Engineer: An exposed phenylalanine, flanked by isoleucine and methionine, marks the site on our target, a bacterial two-component system response regulator.

The target sequence is: MSTEGKKKVLVVEDNPIFSKMLKARLMSAGFEVIIEEDGLTGYNTALKAEPDVILLDLMLPRMDGHKVCRLLKFSSKFQNVPVIILTSRDLEEDAELAKKNGADAFVVKTTRTDVLMGVINTLLSKAELKKNAV

The starting design, a helical minibinder of 75 residues, is: PRTIEEELAWAARHSPRLVRSLERLLALMEADASDPGAYAEEKARLIEEIDEGGESYLLEVRRERRRLERERRRQ

Structure prediction before any mutation:
Amino acid sequence: MSTEGKKKVLVVEDNPIFSKMLKARLMSAGFEVIIEEDGLTGYNTALKAEPDVILLDLMLPRMDGHKVCRLLKFSSKFQNVPVIILTSRDLEEDAELAKKNGADAFVVKTTRTDVLMGVINTLLSKAELKKNAV
Amino acid sequence: PRTIEEELAWAARHSPRLVRSLERLLALMEADASDPGAYAEEKARLIEEIDEGGESYLLEVRRERRRLERERRRQ
């Protein structure tokens, strides 16, 4: 049935190799993983599945990742759900826009996966502390 | 832009070890966890291979994308 107690990660990424790399790594760390391949389905799935953290590629078909991030963080439902922006472009303007849109981290895709896992765990721990401090 | 099938074929040509390691690891993770300890060493090895090979693969994807962008601007 449902994997109660497992944290749920939504990955919005259209590169099938990178998405499989993320899925494999996250599953081995005990996460439940949902993969979506474009921004529109990613946004709709975020609303429906209520993930604990979202990994979001900027360069997506239909709805770009900056717009998805903005829409998620504008929603009171997801304001406290960490959003990690993944990018193949290391452009300062993308990092600035991601910050303006409320992204919790901005990570270049060529970053080692174990480093990305560290970012994910840090953000999940921070979200848990906020929940408990209320 | 490449389809998912075309990207998988490209990856198989340029990073065949990565593709095999990913397929094996995902199969192990999707198999019933009734005996997870039996594959722990293989999973750890595959994770290391994927971390190393994945970085190289993503750099090659980035290089190819920049090359195609350069060609588009010249046309």
């Amino acid at each position: 049935m449902s994997t109660e107690g497992k944290k749920k990660v939504l990955v919005v990424e259209d590169n099938p190799i990178f998405s499989k790399m993320l899925k494999a790594r996250l599953m081995s760390a005990g996460f439940e993983v949902i993969i979506e391949e474009d921004g529109l389905t990613g946004y709709n799935t975020a609303l429906k599945a209520e993930p604990d953290v979202i990994l979001l590629d900027l360069m997506l078909p239909r709805m770009d990742g900056h717009k998805v991030c903005r829409l998620l963080k504008f929603s009171s439902k997801f304001q406290n759900v960490p959003v990690i922006i993944l990018t193949s472009r290391d452009l300062e303007e993308d990092a600035e826009l991601a910050k303006k849109n409320g992204a919790d981290a901005f990570v270049v895709k060529t970053t080692r996966t174990d480093v990305l896992m560290g970012v994910i765990n840090t953000l999940l721990s921070k979200a848990e502390l906020k929940k408990n401090a209320v | 832009p490449r389809t998912i099938e075309e990207e998988l074929a490209w990856a198989a040509r340029h990073s065949p070890r990565l593709v095999r390691s990913l397929e094996r690891l995902l199969a192990l993770m999707e198999a019933d966890a009734s005996d997870p300890g039996a594959y722990a060493e293989e999973k750890a090895r595959l994770i290391e291979e994927i971390d190393e090979g994945g970085e190289s693969y993503l750099l090659e994807v980035r290089r190819e994308r920049r090359r195609l962008e350069r060609e588009r601007r010249r046309q």

How do they meet?

Analyst: The structures and every gain or loss in binding are computed predictions, with no measurement to confirm them. The binder's first helix covers target Pro16 and Ile17, and its second follows the target helix from Lys20 to Ser28. Its third reaches target Asn15, Phe18, Met21, Arg25 and the loop around Thr110. Each step modifies the best design so far, the baseline.

Engineer: What comes of Asp51Lys with Arg65Asn, both in the third helix?

Analyst: Predicted binding is weaker, so the baseline stays. Binder Asp51 forms a salt bridge with target Arg25, despite the like charge of target Asp114 nearby, whereas lysine finds no steady partner. Position 65 also loses a faint touch with target Ser88. The charge reversal is the likelier cause, though it is not isolated.

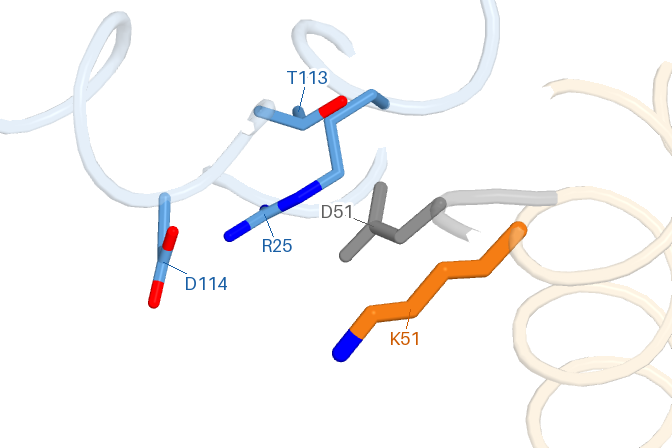
Asp51Lys is shown with target Arg25, Thr113 and Asp114, with the old side chain gray, the new one orange and target residues blue. The close-ups each come from a single predicted structure, whose polar contacts are dashed; some don't hold up in repeat predictions, and the text doesn't count them.

Engineer: And Val61Tyr, in the same helix?

Analyst: It is superior by the score and becomes the baseline. Valine has no steady contact, and tyrosine only grazes target Asn15. Elsewhere, binder Leu18, Ile47 and Ile50 gain contact with target Met21, Thr113 and Arg25 respectively, and binder Asp51 is no longer close to target Asp114. The benefit may be indirect.

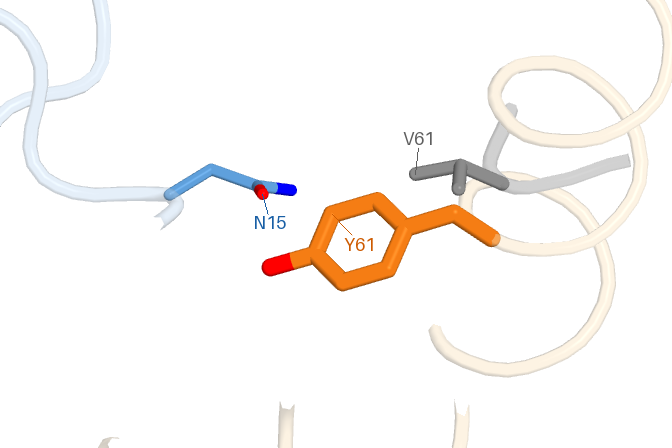
Val61Tyr is shown with target Asn15.

Engineer: What about Ile47Glu and Ile50Phe, earlier in that helix?

Analyst: They are predicted to impair binding greatly and are dropped. Binder Ile47 rests against target Arg25 and Thr113, which glutamate hardly reaches. Phenylalanine at 50 keeps target Met21 but trades Arg25 for Ile17 and Phe18, while binder Asp51 loses a salt bridge to target Arg112. Either lost hydrophobic contact or added bulk could be responsible.

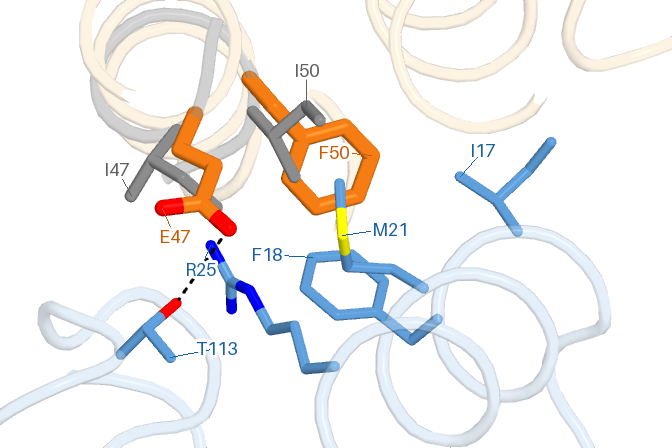
Ile47Glu and Ile50Phe appear with target Ile17, Phe18, Met21, Arg25 and Thr113, the old binder laid onto the new pose.

Engineer: Take one replacement in each helix: Ile4Val, Leu26Gln and Tyr57Leu.

Analyst: That variant is inferior by the score. Valine still meets target Pro16, but glutamine gives up leucine's contact with target Lys23 and Ala24 and just brushes Lys20. Leucine at 57 keeps target Ile17 but has no hydroxyl to hydrogen-bond with target Asn15, which bonds to binder Tyr61 instead. The losses at 26 and 57 are both plausible causes.

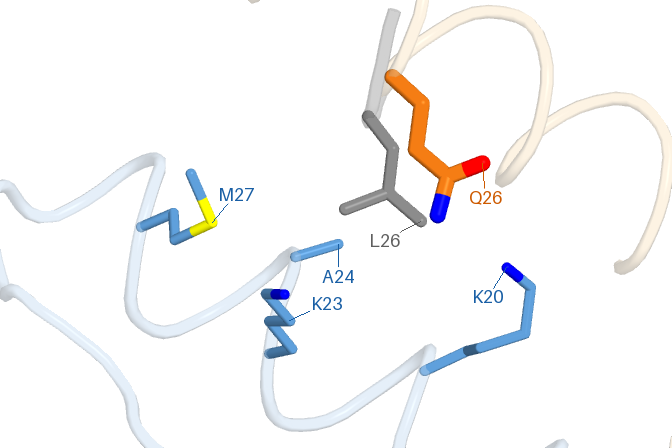
Leu26Gln is shown with target Lys20, Lys23, Ala24 and Met27.

Engineer: How about Leu22Phe in the second helix with Leu58Thr in the third?

Analyst: Predicted binding is much weaker, and both leucines stay. Phenylalanine retains target Lys20 and Met21 and adds Ile17. The shorter threonine keeps target Phe18 and Thr110 but loses Lys109. Crowding at 22 or thinner hydrophobic cover at 58 might explain it.

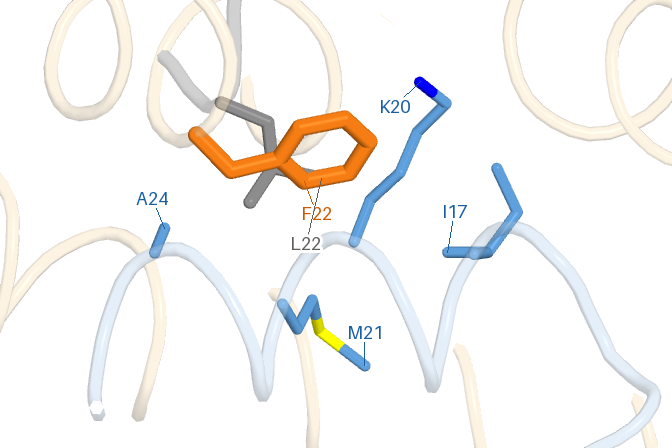
Leu22Phe is shown with target Ile17, Lys20, Met21 and Ala24.

Engineer: What do Ile50Glu and Gly54Phe do in the third helix?

Analyst: They are predicted to impair binding, so neither is kept. Glutamate makes a salt bridge with target Arg25 but abandons Met21. Where glycine only skims target Met21, phenylalanine reaches it along with Phe18, Lys109 and Thr110. Binder Asp51 loses its bridge to target Arg112, suggesting that filling this space disturbs the neighbouring fit.

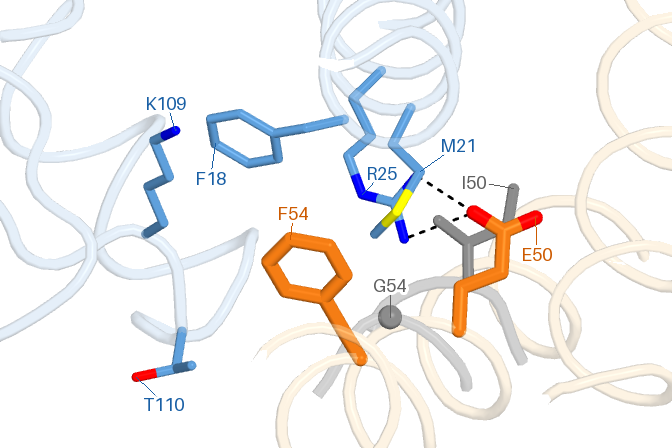
Ile50Glu and Gly54Phe appear with target Phe18, Met21, Arg25, Lys109 and Thr110.

Engineer: And the adjacent Glu55Arg alone?

Analyst: It is about level by the score, and the baseline stands. Both side chains lie against target Thr110. Arginine brings a like charge near target Arg112, whose bridge to binder Asp51 disappears, while binder Tyr61 settles against target Asn15. These effects may be small or may cancel.

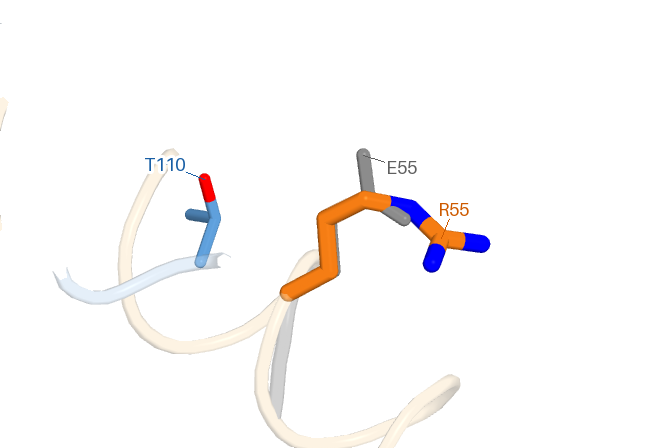
Glu55Arg is shown with target Thr110.

Engineer: What of His14Asn in the first helix with Tyr39Arg in a loop?

Analyst: Predicted binding is stronger, and both enter the baseline. Neither position has a steady target contact before or after. Binder Tyr61 gains closer contact with target Asn15, but the contacts offer no clear explanation.

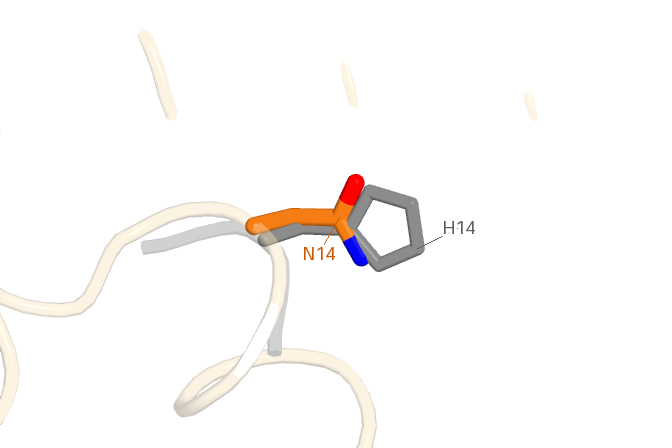
His14Asn is shown, with no target residue close enough to draw.

Engineer: Then Ala11Glu in the first helix with Tyr57Val in the third?

Analyst: The pair is far inferior by the score and is discarded. In the baseline, both positions touch target Ile17, and the tyrosine hydrogen-bonds to target Asn15. The variant cannot be placed reliably, so its contacts are unknown. A charge beside a hydrophobic residue and a missing hydroxyl are both reasonable suspects.

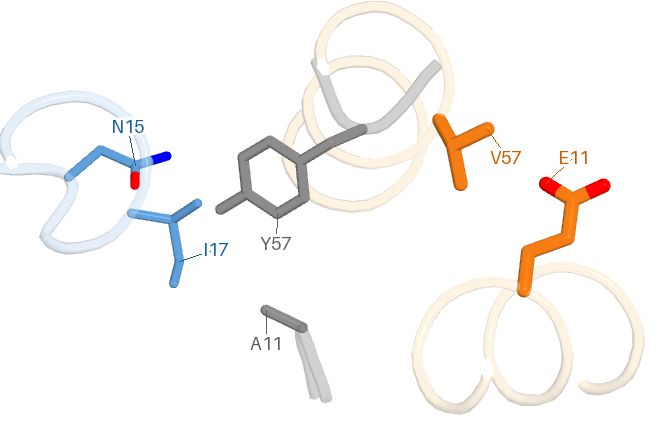
Ala11Glu and Tyr57Val appear with target Asn15 and Ile17, the variant laid onto the earlier design's pose.

Engineer: How do Met29Asn in the second helix, and Glu55Gln and Leu68Ala in the third, fare?

Analyst: They are predicted to improve binding, and all are carried forward. Methionine simply leans on target Met27 and Ser28. Asparagine keeps Met27 and hydrogen-bonds to Ser28 and the backbone of target Ala24. Glutamine stays against target Thr110 and adds a hydrogen bond to its backbone, while position 68 remains out of steady contact. The new bonds probably help, but no single replacement can take the credit.

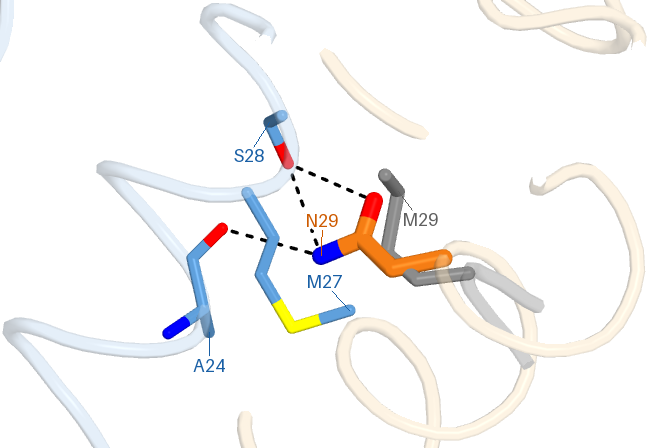
Met29Asn is shown with target Ala24, Met27 and Ser28.

Engineer: What about Tyr57Trp with Glu64Arg, both in the third helix?

Analyst: Predicted binding is far weaker, leaving the baseline unchanged. Tryptophan holds on to target Ile17 but loses tyrosine's contact and hydrogen bond with target Asn15. Position 64 has no steady partner in either form, so suspicion falls on 57.

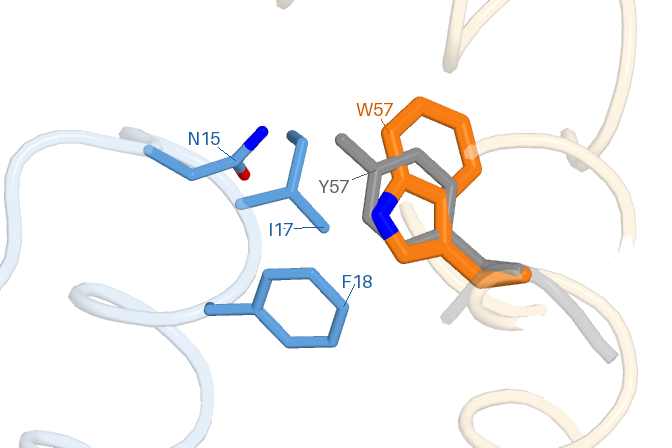
Tyr57Trp is shown with target Asn15, Ile17 and Phe18.

Engineer: And Glu7Gln in the first helix, with Ala27Glu and Asp32Pro in the second?

Analyst: This step is inferior by the score and is not kept. Position 7 still meets target Pro16, and the other two stay off the interface. Yet binder Leu26 loses target Lys20, binder Arg62 loses target Ser88, and binder Asp51 loses its bridge to target Arg112. Proline may distort the helix, but that is conjecture.

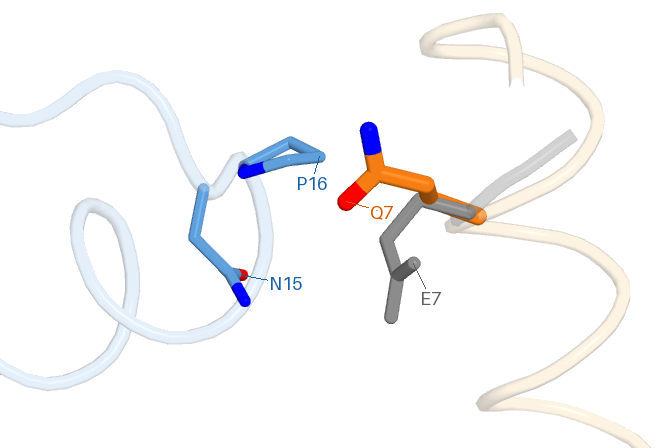
Glu7Gln is shown with target Asn15 and Pro16.

Engineer: Suppose Glu7Gln comes with Leu18Phe, in the binder's second helix.

Analyst: That combination is predicted to impair binding. Glutamine preserves the contact with target Pro16. Leucine only grazes target Ile17, whereas the new ring presses against Ile17 and Met21. Meanwhile binder Ile47 exchanges target Thr113 for Arg25, and binder Asp51 leaves target Arg112 for the like-charged Asp114, which looks unfavourable.

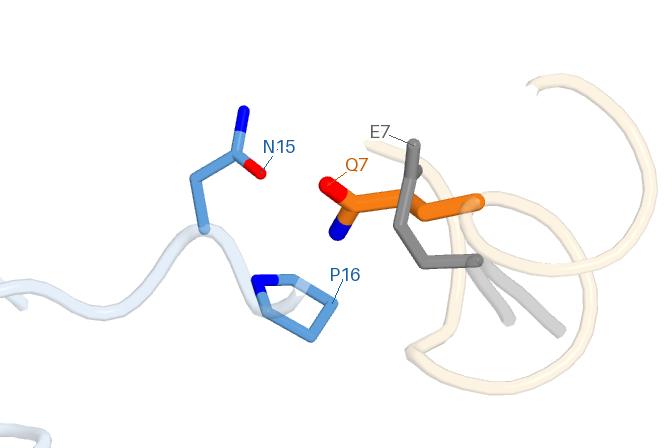
Glu7Gln appears with target Asn15 and Pro16.

Engineer: What happens with Glu23Asp in the second helix plus Tyr57Trp?

Analyst: The result is greatly inferior by the score. Aspartate gains a salt bridge with target Lys20, where glutamate has no steady contact. Tryptophan touches target Asn15 and Ile17 but lacks tyrosine's hydrogen bond, and the new bridge apparently cannot compensate.

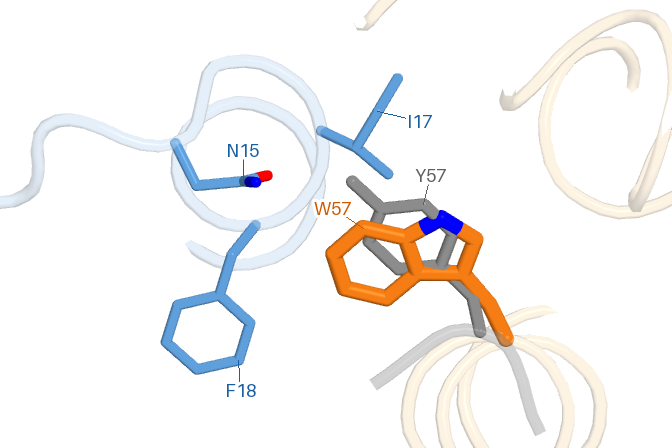
Tyr57Trp appears with target Asn15, Ile17 and Phe18.

Engineer: And Leu18Phe by itself?

Analyst: Predicted binding is weaker, so leucine stays. The ring again engages target Ile17 and Met21, and again binder Ile47 loses target Thr113 while binder Asp51 parts from target Arg112 and nears Asp114. This replacement suffices for that shift, perhaps because its bulk alters how the third helix sits.

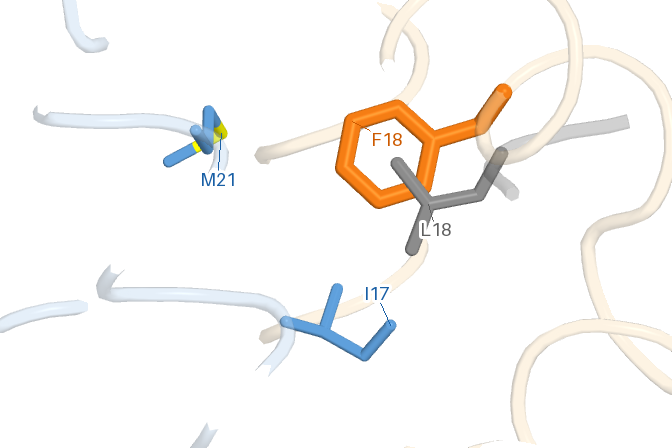
Leu18Phe is shown with target Ile17 and Met21.

Engineer: And Tyr57Trp by itself?

Analyst: It is predicted to impair binding severely, so tyrosine stays. Tryptophan spreads beyond target Asn15 and Ile17 onto Phe18 and Met21, but loses the hydrogen bond to Asn15. Binder Tyr61 takes up such a bond without rescuing the design. Position 57 seems to need tyrosine's shape and hydroxyl together, which also fits the leucine and valine variants.

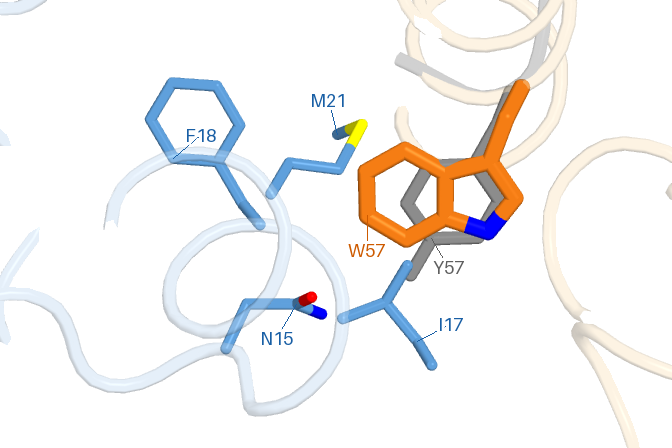
Tyr57Trp is shown with target Asn15, Ile17, Phe18 and Met21.

Engineer: What about Leu25Ala and Glu30Arg in the second helix, with Leu58Glu in the third?

Analyst: They are inferior by the score and are set aside. Alanine scarcely reaches target Ala24, which leucine covers, and position 30 loses a light touch with target Met27. Glutamate at 58 keeps target Phe18 and Thr110 but loses Lys109 despite their opposite charges. As with threonine, a polar group may suit this spot poorly, though neither case isolates it.

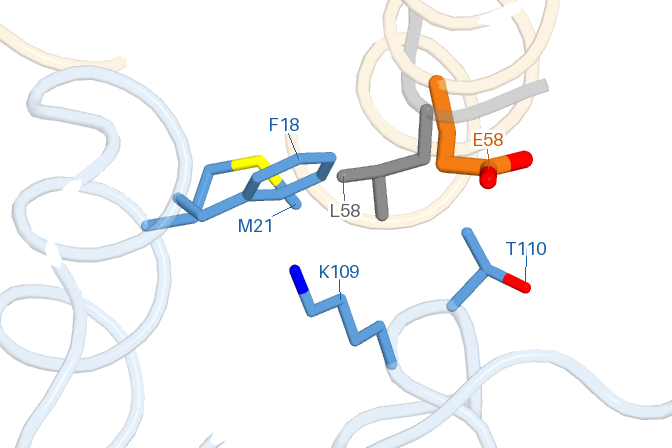
Leu58Glu is shown with target Phe18, Met21, Lys109 and Thr110.

Engineer: How does Glu7Tyr in the first helix fare with Leu26Met in the second?

Analyst: Predicted binding is much weaker, and neither is adopted. Tyrosine extends from target Pro16 to Ile17 and Asn15, hydrogen-bonding to the latter. Methionine keeps target Lys20 but loses Lys23 and Ala24, and binder Asp51 loses its bridge to target Arg112. Crowding around target Asn15 or a poorer fit at 26 could outweigh the gains.

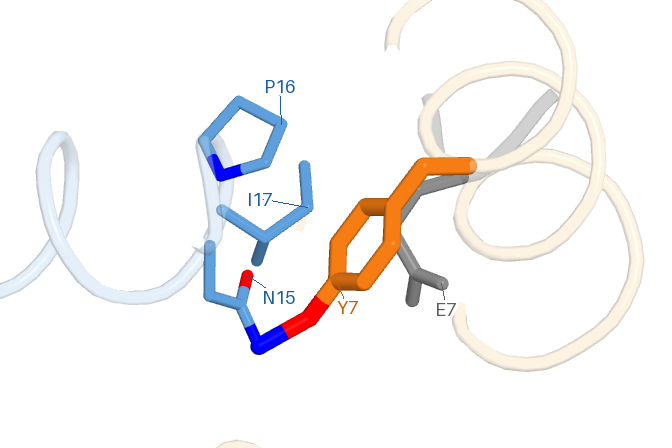
Glu7Tyr is shown with target Asn15, Pro16 and Ile17.

Engineer: Which design is best overall?

Analyst: The one carrying His14Asn, Met29Asn, Tyr39Arg, Glu55Gln, Val61Tyr and Leu68Ala. It is far superior to the start by the score, and its interface is predicted with confidence.

Its sequence is: PRTIEEELAWAARNSPRLVRSLERLLALNEADASDPGARAEEKARLIEEIDEGGQSYLLEYRRERRRAERERRRQ

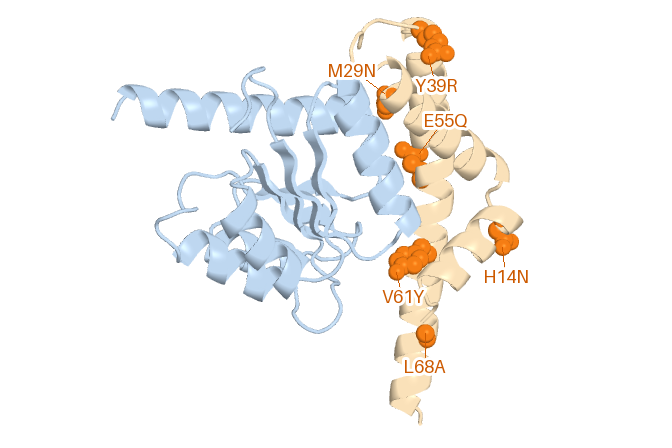
The final complex is shown with the target pale blue, the binder pale orange and side chains that differ from the start as orange spheres.

Engineer: So what does this target want from a binder?

Analyst: The predictions favour aliphatic side chains over its hydrophobic patch. Binder Ile4, Leu8 and Ala11 cover target Pro16 and Ile17, binder Leu22 and Ile50 meet target Met21, binder Leu25 and Leu26 cover target Ala24, and binder Leu58 lies against target Phe18. The clearest preference is for tyrosine at 57, resting on target Ile17 and hydrogen-bonding to Asn15.

Around that patch they favour matched polar groups. Binder Asp51 bridges target Arg25 and Arg112 and hydrogen-bonds to Thr113, with binder Glu48 also pairing with target Arg112. The amides at binder 29 and 55, introduced together, bond to the target's backbone.

They disfavour tryptophan at binder position 57 and phenylalanine at 18. With less certainty, since these come in combinations, they also disfavour lysine at 51, polar residues at 58, giving up leucine at 26, and extra rings at 7, 22, 50 or 54. On this surface, a larger side chain that touches more of the target often comes with weaker predicted binding.